The surface covered by this antibody Fv consisted mainly of helices and neighbouring loops, with nonpolar side chains lying beside charged ones. It belonged to a bacterial polymerase nucleotidyl transferase domain-containing protein.

Target sequence: MPRITPYDEQILTYMKAHGASRVGVFGSYARGEARKDSDLDLLVSFSQQQSLLGLIRMERELSELVGVKIDLLTEQAISPYLIERIRRELKVIPQ

Starting design: VH: EVQLVQSGAEVKKPGSSVKVSCKASGGTSSSYITSWVRQAPGQGLEWMGGILPSIGITNYAQKFQGRVTITADESTSTAYMELSSLRSEDTAVYYCARLDFGPDEDVPEEISWGQGTLVTVSS VL: NFMLTQPHSVSESPGKTVTISCTRSSGSISGYYVYWYQQRPGSAPTTVIYRNDERQSGVPDRFSGSIDSSSNSASLTISGLKTEDEADYYCQSSDYDSMTRVFGGGTKLTVL

All structures and effects on binding came from a predictive model's assessment of the interface, and none was measured. Numbering runs sequentially along each chain. Binder residues are marked heavy or light, and unmarked residues belong to the target.

At the start, heavy CDR2 lay against the target helix carrying Tyr14, and light CDR3 met the loop residues Tyr7, Val66 and Gly67. Both chains converged on the target's Glu64.

## Candidate 1

Light p.Gly31Asn/p.Ser94Thr ranked lower than the start, which remained the working design. Light Gly31 in CDR1 had grazed Lys69, while light Ser94 in CDR3 had rested against Gly67 and hydrogen-bonded to its backbone. Added bulk may have crowded this target loop, but the candidate could not be placed reliably, and neither edit was tested alone.

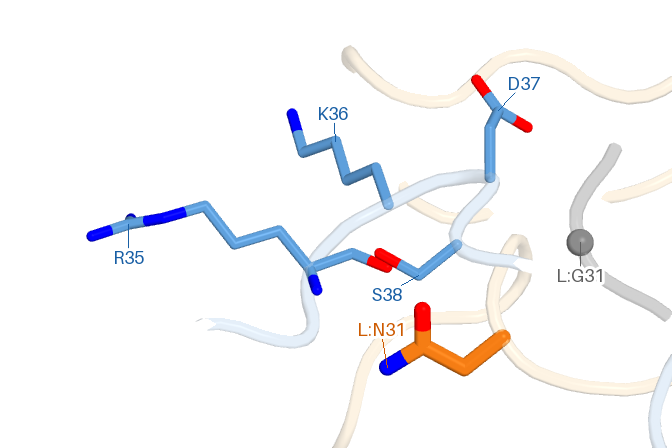
Light p.Gly31Asn is shown with the old residue in gray, the new side chain in orange, and target Arg35, Lys36, Asp37 and Ser38 in blue. These views use one predicted model apiece and draw its polar contacts as dashes; some don't hold up in repeat predictions, and the text doesn't count them.

## Candidate 2

Heavy p.Leu52Ile was expected to reduce affinity and was dropped. The CDR2 leucine had lain against Tyr14 and Leu65, and no dependable pose emerged with isoleucine. Since both are equally large and nonpolar, branching next to the backbone may have been the difficulty.

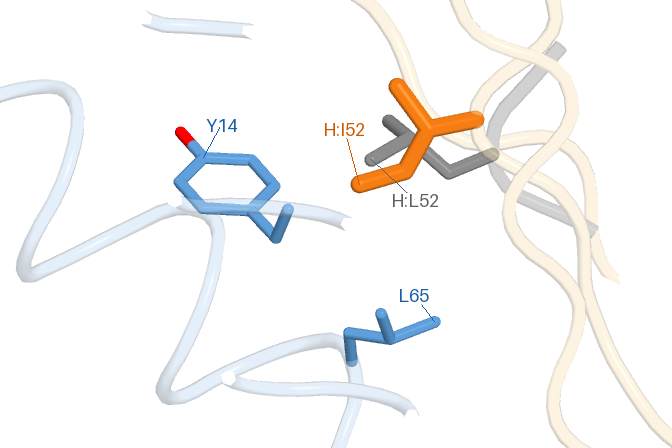
Heavy p.Leu52Ile is shown beside target Tyr14 and Leu65.

## Candidate 3

Heavy p.Ile55Leu ranked higher and became the working design. Both side chains touched Tyr14 and Ala17 from CDR2, and heavy Ile33 now also reached Leu65. With its partners unchanged, leucine probably offered a better shape for this helix face.

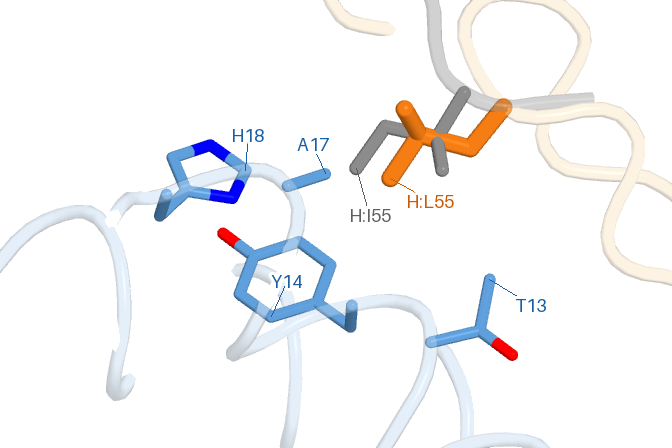
Heavy p.Ile55Leu is shown with target Thr13, Tyr14, Ala17 and His18.

## Candidate 4

With heavy p.Gly102Asn the design ranked lower, so glycine stayed. This CDR3 residue had only brushed Arg57, and the new pose was uncertain. The contacts did not explain the result, although the loop may have needed glycine's backbone freedom.

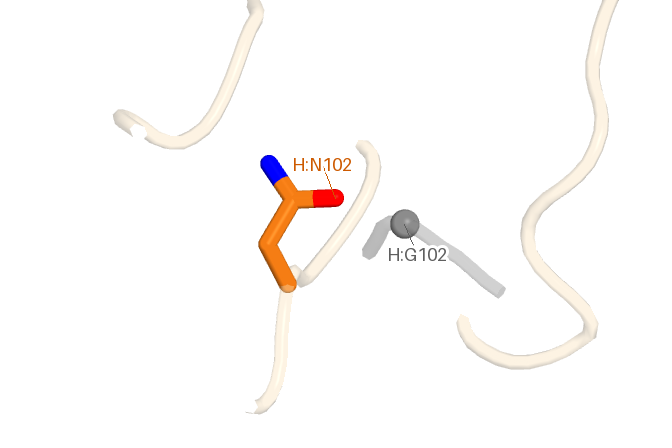
Heavy p.Gly102Asn is shown with no target residue near enough to draw.

## Candidate 5

Heavy p.Asn59Asp was expected to reduce affinity greatly and was rejected. The CDR2 asparagine had hydrogen-bonded to Gln10 and the backbone of Leu65. Aspartate has almost the same shape, but it lacks the amide's hydrogen-bond donor and brings a charge that is costly to bury. That plausibly explained the loss, though there was no reliable pose to confirm it.

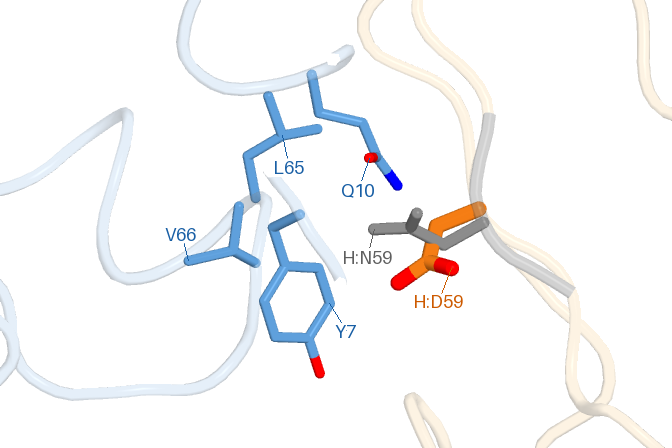
Heavy p.Asn59Asp is shown among target Tyr7, Gln10, Leu65 and Val66.

## Candidate 6

Light p.Tyr96Phe ranked far higher and was carried forward. The CDR3 tyrosine had contacted Pro6, Tyr7 and Tyr29. Phenylalanine kept these and added Thr5, Leu40, Val66 and Val68. Burying a hydroxyl without a hydrogen-bond partner is unfavorable, so removing it probably let the ring settle further into this largely hydrophobic pocket.

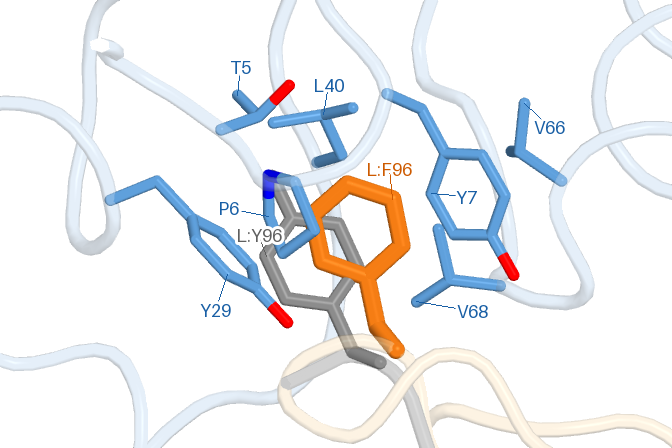
Light p.Tyr96Phe is shown among target Thr5, Pro6, Tyr7, Tyr29, Leu40, Val66 and Val68.

## Candidate 7

The pair heavy p.Ile57Val/light p.Arg101Ser ranked far lower and was discarded. Heavy Ile57 in CDR2 had covered Gln10, Thr13, Tyr14 and Leu65, and light Arg101 in CDR3 had hydrogen-bonded to the backbone of Glu64 and Leu65. The shorter replacements may have failed to reach these partners, but their placement was uncertain and their effects could not be separated.

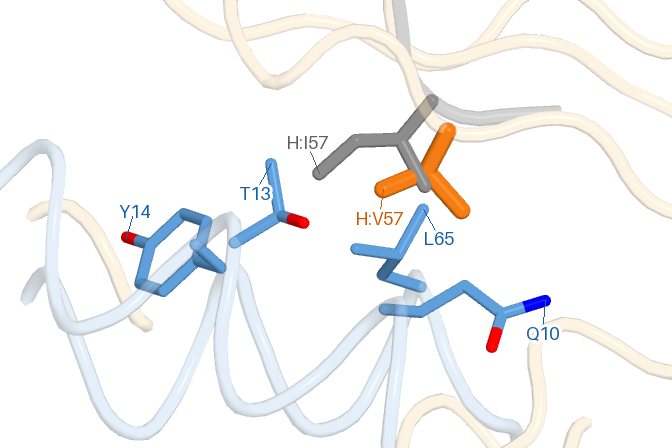
Heavy p.Ile57Val is laid onto the earlier design's pose beside target Gln10, Thr13, Tyr14 and Leu65.

## Candidate 8

Reduced affinity was expected from heavy p.Leu99Lys, and it was not kept. The CDR3 leucine had rested against Glu64, and lysine preserved that contact while adding a salt bridge. However, heavy Asn59 lost its hydrogen bond to Gln10, and heavy Glu105 parted from Leu53. The ion pair apparently did not repay these losses and the cost of stripping water from lysine.

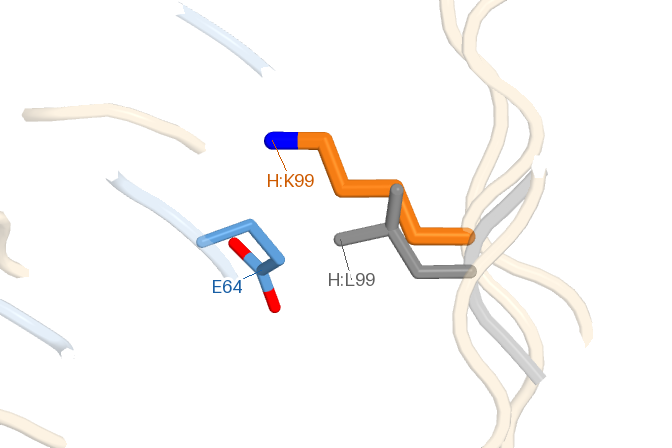
Heavy p.Leu99Lys is shown next to target Glu64.

## Candidate 9

Heavy p.Ser31Asn left the ranking essentially unchanged, and serine was retained. Either side chain hydrogen-bonded from CDR1 to Glu61, suggesting that both small polar residues served the same purpose.

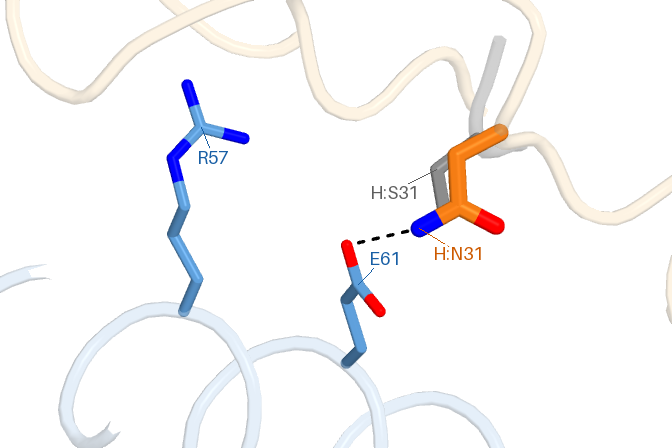
Heavy p.Ser31Asn is shown with target Arg57 and Glu61.

## Candidate 10

Together, heavy p.Phe101Tyr/light p.Asp97Glu were expected to reduce affinity sharply, and neither was adopted. The heavy CDR3 ring kept Glu61 but exchanged Glu64 for Arg57, while heavy Leu52 gained contact with Glu61. In light CDR3, either acid only skimmed Pro6 and Tyr29. The added hydroxyl may have drawn the ring away from Glu64, although the light edit could also have contributed.

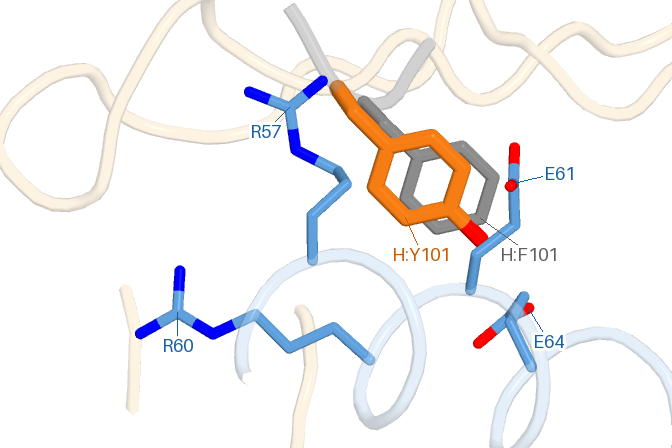
Heavy p.Phe101Tyr is shown with target Arg57, Arg60, Glu61 and Glu64.

## Candidate 11

Light p.Met99Ile ranked much lower, leaving the working design as it was. The CDR3 methionine had lain against Pro6 and Tyr7, whereas isoleucine gave no trustworthy pose. A shorter, branched side chain may have been unable to follow this target loop.

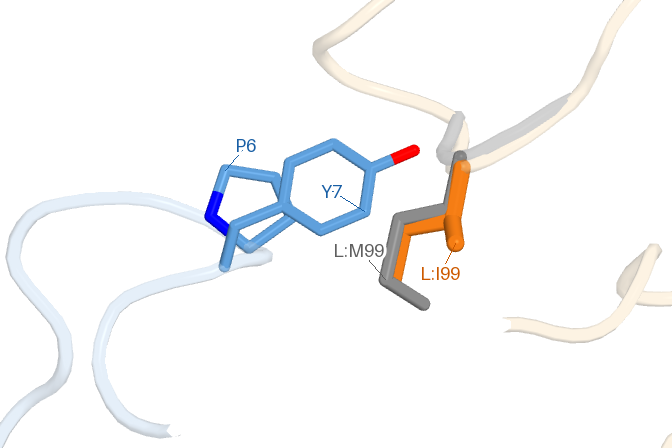
Light p.Met99Ile is shown beside target Pro6 and Tyr7.

## Candidate 12

At the same position, light p.Met99Phe was expected to reduce affinity greatly and was set aside. The ring still touched Pro6 and Tyr7, but heavy Asn59 lost its contact with Tyr7. Taken with the isoleucine result, this suggested that methionine's slender, flexible shape mattered beyond its hydrophobicity.

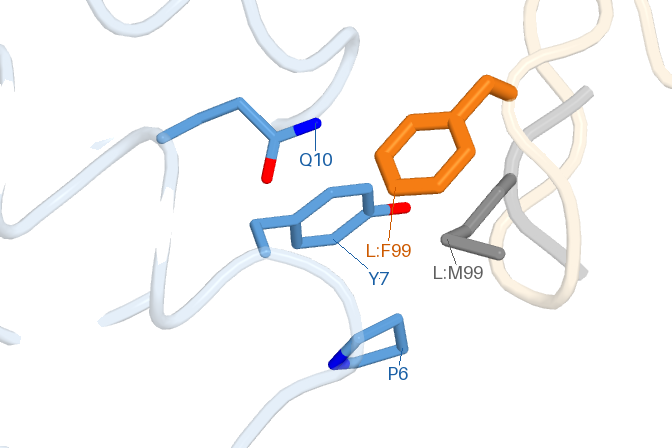
Light p.Met99Phe is shown with target Pro6, Tyr7 and Gln10.

## Candidate 13

The pair heavy p.Leu52Met/light p.Asp97Phe was expected to enhance affinity, and both edits joined the working design. Heavy Met52 kept leucine's contacts with Tyr14 and Leu65. Light Phe97 settled against Tyr29, which aspartate had scarcely reached. Elsewhere, light Tyr32 gained contact with Gly67, and heavy Asn59 lost contact with Tyr7. The aromatic pairing may have helped, as may the flexibility of methionine, which like leucine has no branch next to the backbone. Neither edit could be credited alone.

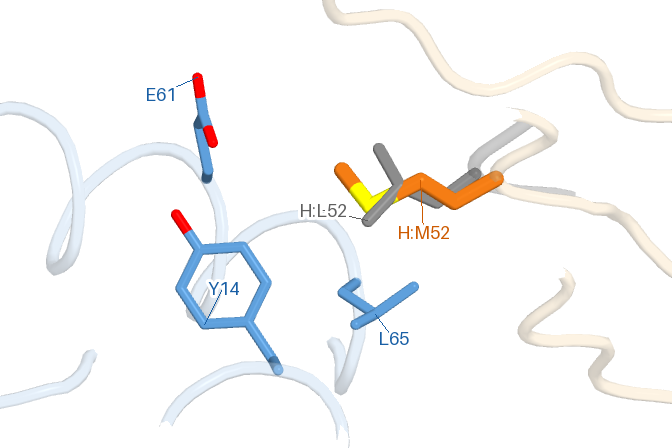
Heavy p.Leu52Met is shown with target Tyr14, Glu61 and Leu65.

## Candidate 14

With heavy p.Phe101Leu/light p.Tyr35Lys the design ranked lower, so both rings stayed. Heavy Leu101 touched Glu61 but no longer Glu64. In light CDR1, lysine replaced tyrosine's hydrogen bond to Glu64 with a salt bridge. Light Tyr32 gained contact with Ser63 and hydrogen bonds to the backbone of Ser63 and Glu64, while light Gly31 lost its backbone hydrogen bond to Lys69. The new polar contacts apparently did not offset the losses, though the edits' shares were unknown.

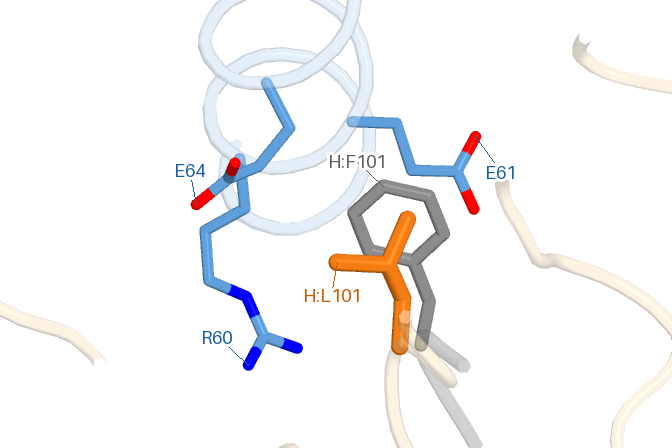
Heavy p.Phe101Leu is shown with target Arg60, Glu61 and Glu64.

## Candidate 15

Heavy p.Glu105Asp ranked about level with the working design and was not adopted. Both acids touched Leu53 from CDR3, and the backbone of heavy Asp104 gained a hydrogen bond to Arg57. The acid's length seemed to matter little here.

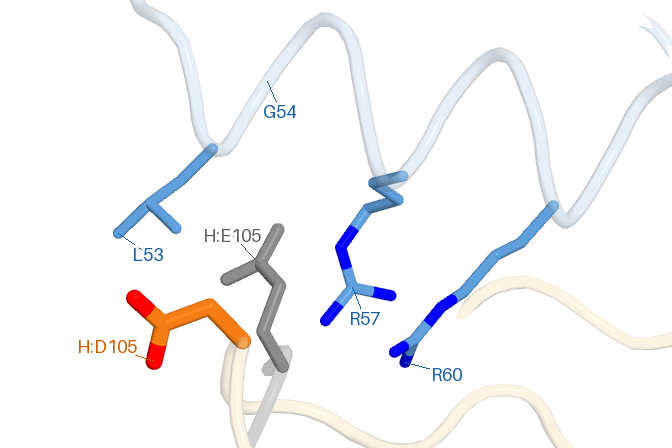
Heavy p.Glu105Asp is shown with target Leu53, Gly54, Arg57 and Arg60.

## Candidate 16

Heavy p.Ile57His/light p.Ser94Leu ranked far lower and was rejected. Histidine put a polar ring where heavy Ile57 had fitted against Gln10, Thr13, Tyr14 and Leu65. Leucine removed the hydroxyl that light Ser94 had offered to the Gly67 backbone. Either change could have been responsible, and the complex could not be modelled with confidence.

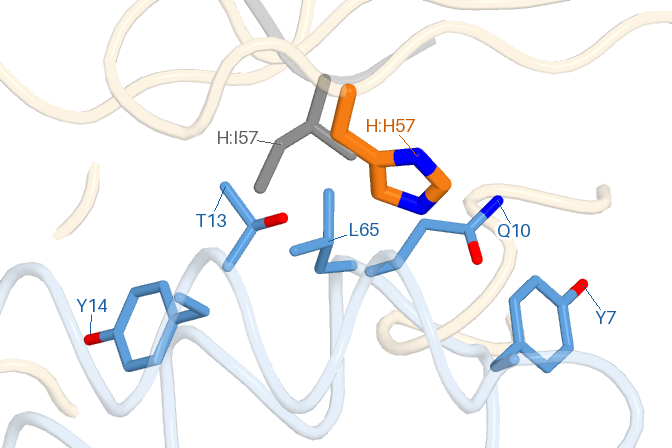
Heavy p.Ile57His is laid onto the earlier design's pose beside target Tyr7, Gln10, Thr13, Tyr14 and Leu65.

## The final design and the target's preferences

Candidate 13 was the best overall and ranked far higher than the start. It carried heavy p.Leu52Met/p.Ile55Leu and light p.Tyr96Phe/p.Asp97Phe, and its interface was predicted with confidence.

Final design: VH: EVQLVQSGAEVKKPGSSVKVSCKASGGTSSSYITSWVRQAPGQGLEWMGGIMPSLGITNYAQKFQGRVTITADESTSTAYMELSSLRSEDTAVYYCARLDFGPDEDVPEEISWGQGTLVTVSS VL: NFMLTQPHSVSESPGKTVTISCTRSSGSISGYYVYWYQQRPGSAPTTVIYRNDERQSGVPDRFSGSIDSSSNSASLTISGLKTEDEADYYCQSSDFFSMTRVFGGGTKLTVL

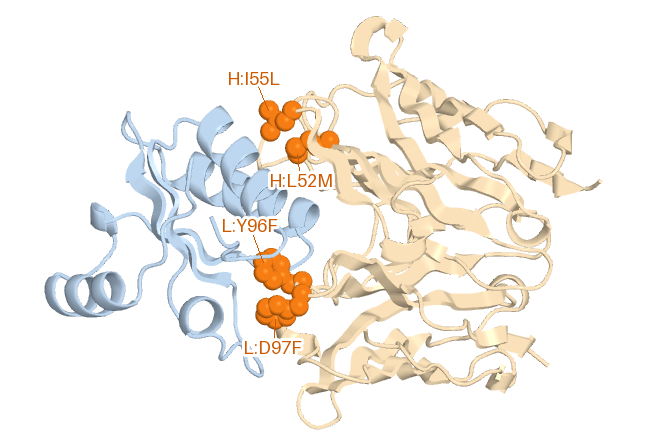
The whole final complex is shown with the target in pale blue, the binder in pale orange, and side chains differing from the start as orange spheres.

The predictions favored well-fitted nonpolar side chains on two target patches. Around Tyr7 and Tyr29, they preferred phenylalanine to tyrosine at light 96, and methionine to isoleucine or phenylalanine at light 99. Around Tyr14 and Leu65, they preferred leucine at heavy 55 and disfavored isoleucine at heavy 52. Heavy Met52 and light Phe97 were favored as a pair.

Among polar contacts, the predictions favored the neutral amide of heavy Asn59 facing Gln10 and the Leu65 backbone. They also supported keeping the small hydroxyl-bearing light Ser94, the hydrogen-bond donors light Tyr35 and light Arg101, and the nonpolar heavy Ile57 and heavy Phe101, though only through paired edits. Heavy 31 and heavy 105 tolerated conservative changes. The changes predicted to be worth avoiding were an acid at heavy 59, asparagine in place of heavy Gly102, and a new lysine beside the target's Glu64, where both candidates that gained a salt bridge nevertheless ranked lower.